The target was a 2Fe-2S ferredoxin from Hyphomicrobiales.

Target sequence: MIRIRGHHLLCALTFAGRGYSRQFERDFQAIAKRMRANEMMQIIDRPDEICQSVKDCDGSHCFEPRIDQRDALALADISELLGRELKVGDTLAPADIFTDDTRKAFRDNHIRRGCFDCQWRGFCDQIAADEFANTLLRAESV

Starting minibinder, 65 residues: LTEETLDALWDVYKATNRRFEATHERMRASGRYSDGELAAFRAGKRRTMEALGKLLYVAYKDRLQ

The predicted pose of the binder on its target:
């Protein structure tokens, strides 16, 4: 069971193997492999495994006051996209959310309210403009 | 590009964002700037970070393995 907070669902779409620190990169890569294997996810309202890897990193937002708002906005947008209410405690399969329809909605800025104040937005915008090429959830074999 | 050069570009991206955030916080805390002026600062930051993000992605994409 992958425990994940709401706005990290959006970050997973664009994760390309680089980020805050080498520990963060390793931890998110491990989670991405589990997502590719379609391991079930549970939505949580607290720091997840990804948050712990960046606890002491400069520029990390996972412990800032507004992070709960980003989670709530991400869940609301994704719920509208899927036609299903997603709440803290709910479970879903990665295959049900990390789809081409979701990527299109992300690229078209329909589900990105949870990305406010994200330092990586400029980089993530380019990933989406390149059709999510080379992201871990979409990458072709090496 | 080398892996060290790509790491330096990642460091530049992060440092630039942190400098913008620090400046925005000083402006906000000072009380000397309207909500509109703060929004204009964030718009300028967004343009700069989008440009840096594009350069970083081009470098990253060329170095993928």
């Amino acid at each position: 069971m992958i425990r994940i907070r709401g706005h990290h669902l959006l970050c997973a779409l664009t994760f390309a193997g680089r980020g805050y620190s080498r520990q963060f990169e390793r931890d998110f890569q491990a989670i991405a492999k589990r997502m590719r294997a379609n391991e079930m996810m549970q939505i949580i309202d607290r720091p997840d495994e990804i948050c712990q890897s960046v606890k002491d990193c400069d520029g990390s937002h996972c412990f800032e006051p507004r992070i709960d708002q980003r989670d709530a906005l991400a869940l609301a947008d994704i719920s509208e996209l899927l036609g299903r209410e997603l709440k803290v405690g709910d479970t879903l399969a990665p295959a049900d959310i990390f789809t081409d329809d979701t990527r299109k909605a992300f690229r078209d800025n329909h589900i990105r309210r949870g990305c406010f104040d994200c330092q990586w937005r400029g980089f993530c915008d380019q990933i989406a403009a390149d059709e999510f090429a080379n992201t871990l959830l979409r990458a072709e074999s090496v | 590009l080398t892996e060290e050069t790509l790491d330096a570009l990642w460091d530049v991206y992060k440092a630039t964002n942190r400098r913008f955030e620090a400046t925005h916080e000083r402006m906000r805390a000072s009380g000397r700037y309207s909500d509109g002026e703060l929004a204009a600062f964030r718009a300028g930051k967004r343009r700069t970070m989008e440009a840096l993000g594009k350069l970083l992605y081009v470098a990253y994409k060329d170095r993928l393995q």

Every structure and effect described here came from a computer model's prediction of the interface, not from measurement.

## Trial 1: Y13->F

Y13->F, in the binder's first helix, ranked higher than the start and became the working design. The starting binder could not be placed on the target with confidence, whereas this one docked with F13 against the target's Q119 and W120. The mutation removed only a hydroxyl, suggesting that this spot preferred a nonpolar side chain.

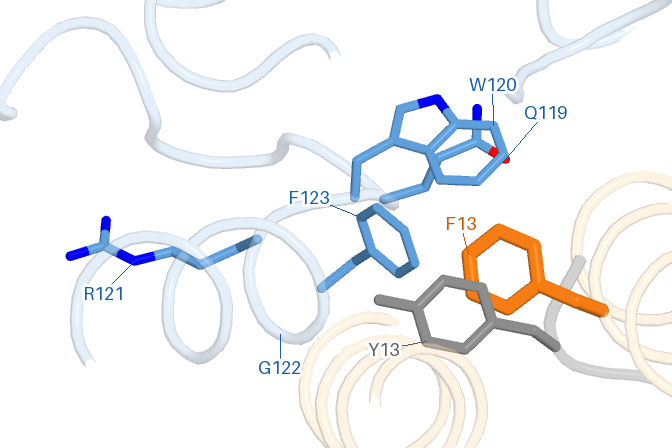
Y13->F, with the old side chain in gray, the new one in orange, and target residues Q119, W120, R121, G122 and F123 in blue. In every panel, a dashed line is a polar contact in that particular model; the text counts only contacts that most of the models share.

## Trial 2: E50->Q

In the second helix, E50->Q left the ranking about where it was. The glutamate had rested against the target's R121, and glutamine touched both R121 and G122. Elsewhere, binder R18 gained a salt bridge to target D58. The negative charge at position 50 seemed dispensable, but with no advantage to removing it, E50 stayed.

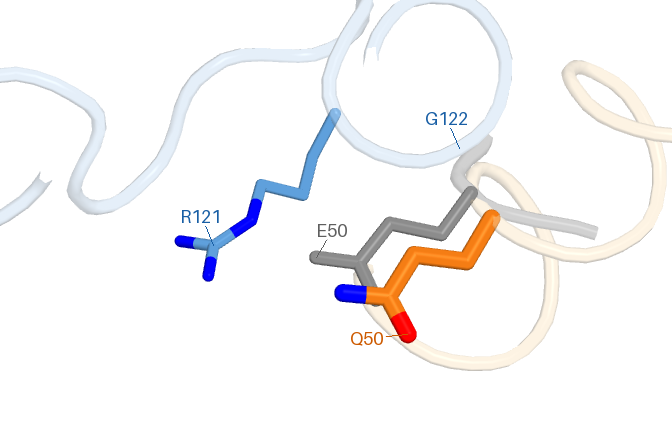
E50->Q beside target residues R121 and G122.

## Trial 3: K54->R

K54->R was predicted to be harmless, but no improvement, and was not kept. Lysine and arginine are both long and positively charged, and from this second-helix position both lay against the target's G122 and Q126.

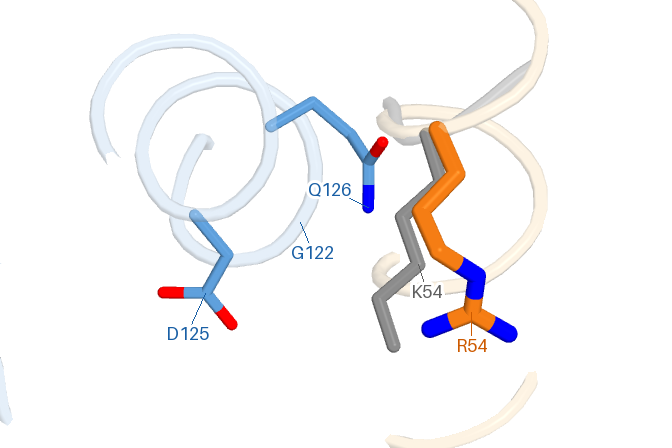
K54->R with target residues G122, D125 and Q126.

## Trial 4: Y57->V

Y57->V ranked far lower and was discarded. From the second helix, the tyrosine had packed against the target's F123, Q126, I127 and D130 while hydrogen bonding to D130 and N134. With valine, the binder had no reliable placement. A short, branched side chain probably could not span that patch, and it had no hydroxyl to offer.

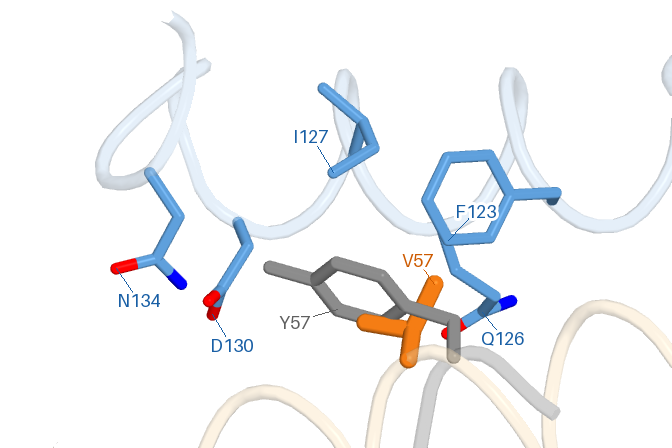
Y57->V with target residues F123, Q126, I127, D130 and N134.

## Trial 5: G53->K

With G53->K, the binder was predicted to bind far more weakly, so glycine stayed. This second-helix residue had only grazed the target's G122 and F123, yet lysine left the model without a convincing complex. The likely reason was space: where a helix passes close to its partner, a residue can matter by being small.

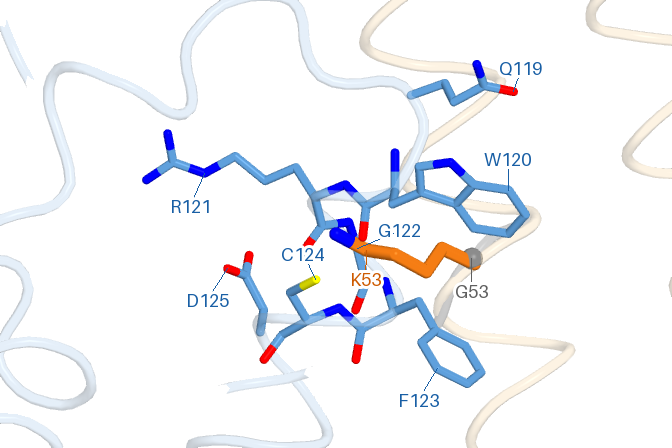
G53->K laid onto the earlier design's pose, with target residues Q119 through D125.

## Trial 6: F13->L

F13->L made little difference to the ranking. Leucine covered the same target residues, Q119 and W120, suggesting that a hydrophobic side chain could serve without a ring. Other contacts shifted: binder K14 reached target W120, for example, while binder N17 lost its hydrogen bond to target Q119. The working design kept F13.

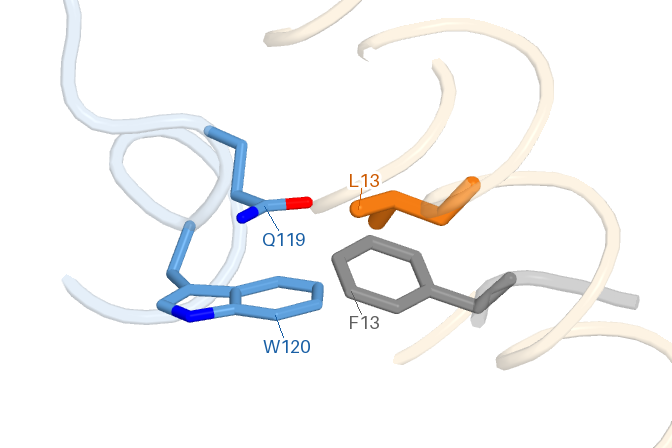
F13->L next to target residues Q119 and W120.

## Trial 7: K14->N

K14->N was predicted to bind far more tightly and entered the working design. The first-helix lysine had simply leaned on the target's Y20. Asparagine hydrogen bonded to Q119 and to the backbone of G19 and Y20, and packed against Y20 and W120. Binder M49 also came into contact with target Q119. A short amide can both donate and accept hydrogen bonds, which plausibly suited it to bridging these two target loops.

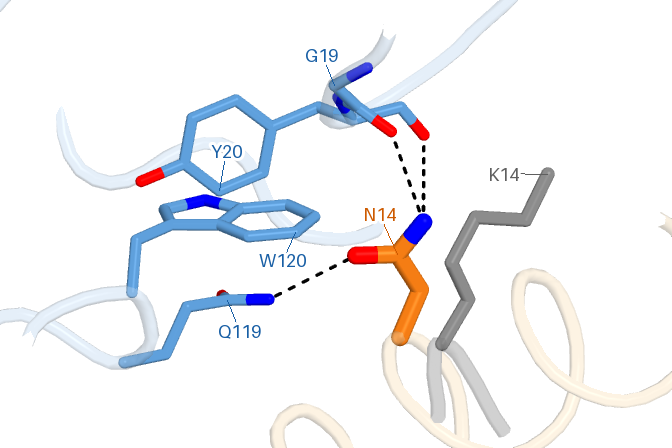
K14->N among target residues G19, Y20, Q119 and W120.

## Trial 8: E50->D

E50->D ranked level with the working design and was set aside. The shorter acid stayed against the target's R121 and formed a salt bridge with it. However, binder R46 now sat near that same positive charge, and binder N14 lost contact with target W120, so gains and losses may have cancelled.

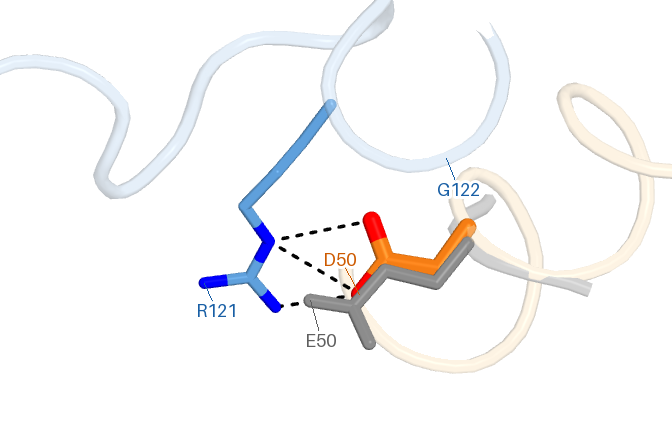
E50->D beside target residues R121 and G122.

## Trial 9: K61->Y

K61->Y, near the end of the second helix, was predicted to be very harmful and was dropped. Lysine had formed a salt bridge with the target's D130. Tyrosine traded it for a backbone hydrogen bond to A16 and packing against F123 and N134. Meanwhile, binder Y60 lost its own bond to target A16, and binder N14 and N17 lost theirs to target Q119. The new ring apparently competed with its neighbor and unsettled the interface.

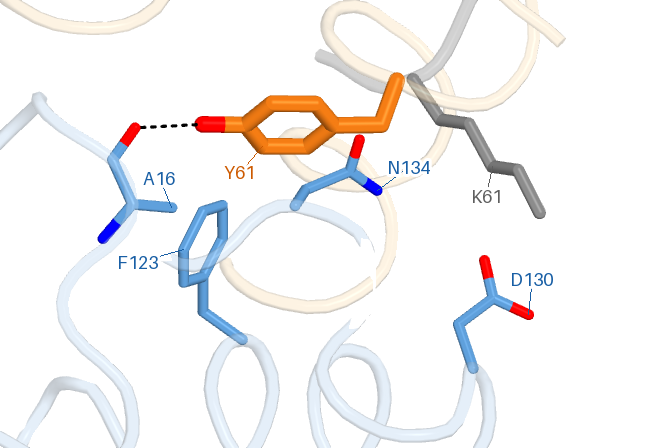
K61->Y with target residues A16, F123, D130 and N134.

## Trial 10: K54->R

K54->R, this time with N14 in the binder, again had no appreciable effect on the ranking. Arginine reproduced lysine's contacts with the target's G122 and Q126 and added none, so K54 remained.

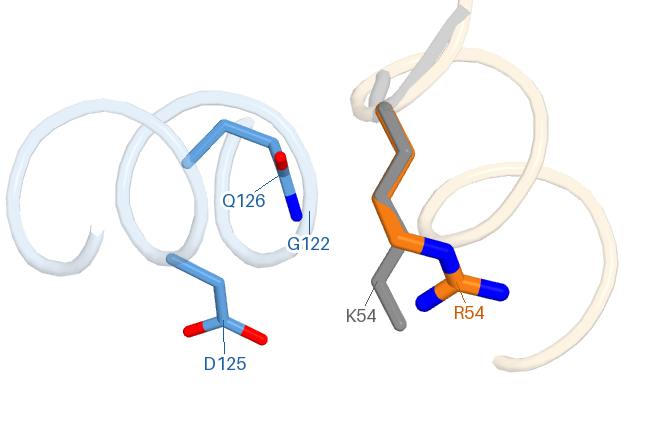
K54->R near target residues G122, D125 and Q126.

## Trial 11: Y57->S

The Y57->S variant ranked far lower and was not carried forward. Without tyrosine's packing on the target's F123, Q126, I127 and D130, and its hydrogen bond to D130, no dependable binding arrangement emerged. Both a small polar residue and a small nonpolar one had now fared badly here, pointing to a need for the ring's size and reach.

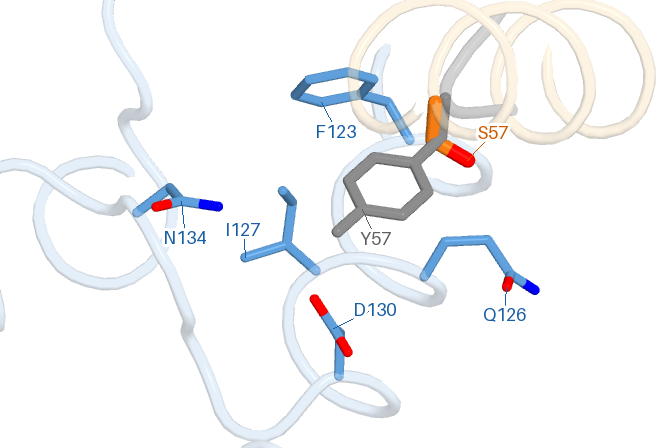
Y57->S with target residues F123, Q126, I127, D130 and N134.

## Trial 12: W10->F

W10->F, in the first helix, was predicted to be helpful and joined the working design. Phenylalanine kept tryptophan's packing against the target's R18, W120 and F123, but gave up its contact with G19, including a backbone hydrogen bond. Binder N14 and M49 also lost contact with target W120 and Q119, respectively. The smaller ring may have fitted more comfortably, though the contacts alone did not explain the gain.

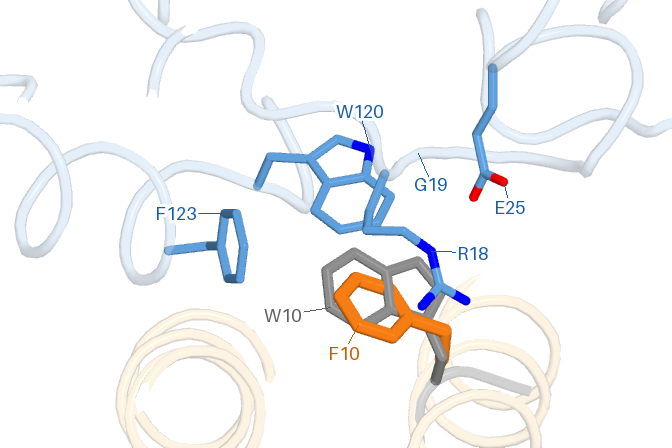
W10->F among target residues R18, G19, E25, W120 and F123.

## Trial 13: Y60->F

The ranking held steady with Y60->F, and tyrosine was retained. Removing the hydroxyl cost this second-helix residue its hydrogen bond to the target's A16 backbone and its contact with N134. The ring still lay against A16, R18 and F123, so packing was probably its main contribution.

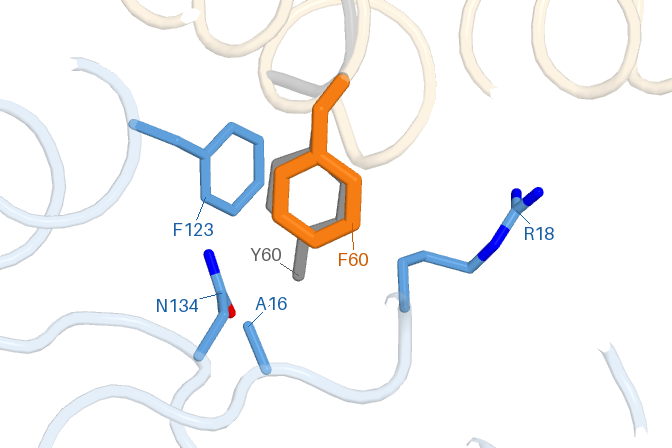
Y60->F with target residues A16, R18, F123 and N134.

## Trial 14: R46->H

R46->H was predicted to be neutral and was not adopted. The second-helix arginine had formed a salt bridge with the target's D117, whereas histidine touched it and made a hydrogen bond. Binder R42 took over the salt bridge, perhaps compensating, although binder E21 also brought a like charge close to D117.

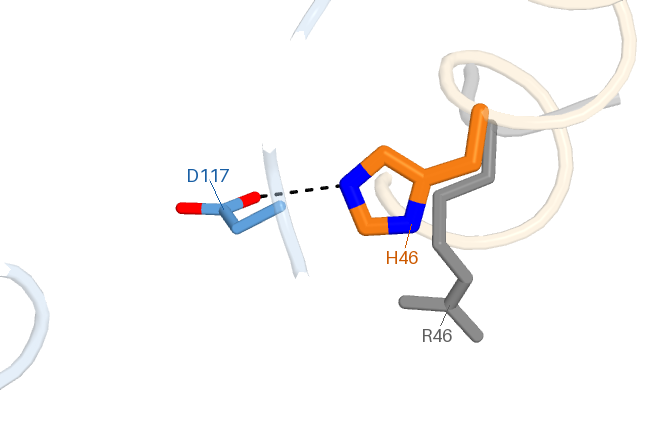
R46->H beside target residue D117.

## Trial 15: F13->E

F13->E ranked lower, leaving phenylalanine in place. Glutamate still touched the target's W120, but hydrogen bonded to Q119 instead of packing against it. Contacts gained elsewhere, including a salt bridge from binder E3 to target R22, did not make up the difference. Together with the tyrosine and leucine results, this suggested that polar groups were costly at position 13.

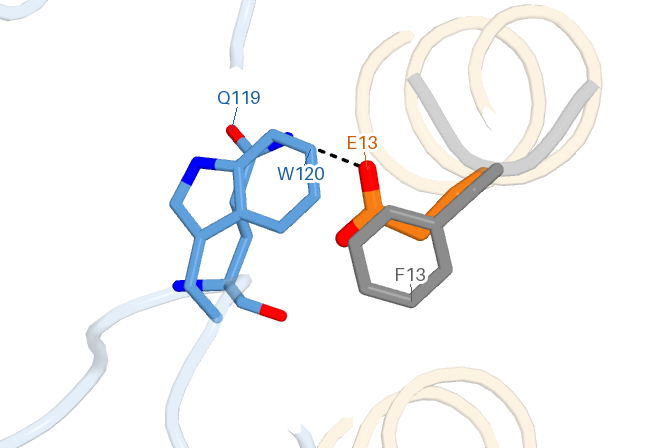
F13->E next to target residues Q119 and W120.

## Trial 16: F10->M

F10->M was predicted to bind more weakly and was left out. Methionine kept contact with the target's R18 and W120 but lost F123, while binder M49 and L56 gained contacts with target Q119 and W120, respectively. Tryptophan and phenylalanine had both reached F123, so a flexible chain may have filled this aromatic patch less well than the phenyl ring.

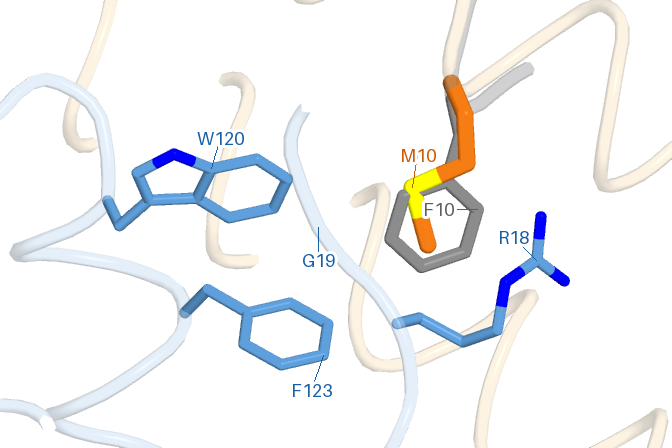
F10->M among target residues R18, G19, W120 and F123.

## What the predictions favored

The best design carried W10->F + Y13->F + K14->N. It ranked far higher than the start and had a confidently predicted interface.

Final sequence: LTEETLDALFDVFNATNRRFEATHERMRASGRYSDGELAAFRAGKRRTMEALGKLLYVAYKDRLQ

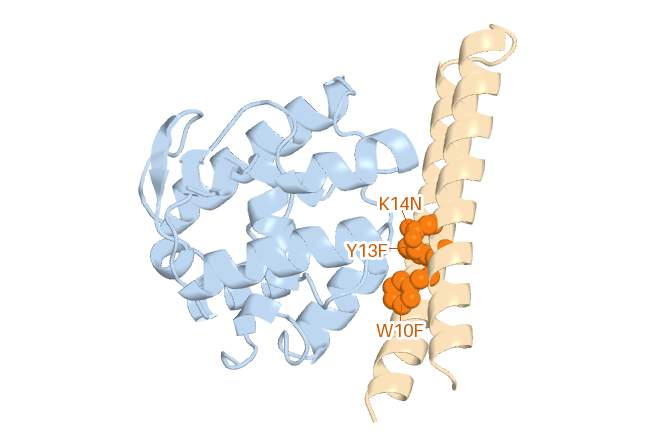
The whole final complex, with the target in pale blue, the binder in pale orange, and side chains that differ from the start as orange spheres.

The predictions favored a binder that covered the target's W120 and F123 with hydrophobic side chains and set hydrogen bonds around them. On the first helix, that meant phenylalanine at position 10, ahead of tryptophan or methionine, and phenylalanine or leucine at 13, avoiding tyrosine and glutamate. Asparagine at 14, bonded to the target's Q119 and the G19 and Y20 backbone, was strongly preferred to lysine.

On the second helix, they favored glycine at 53, tyrosine at 57 spanning the target's F123 to D130, and lysine at 61 paired with D130. Position 60 accepted either tyrosine or phenylalanine, and 46, 50 and 54 tolerated the similar residues tried. The largest predicted penalties, and so the main changes to avoid, came from putting a long side chain at 53, shrinking Y57, or trading the charge at 61 for a bulky ring.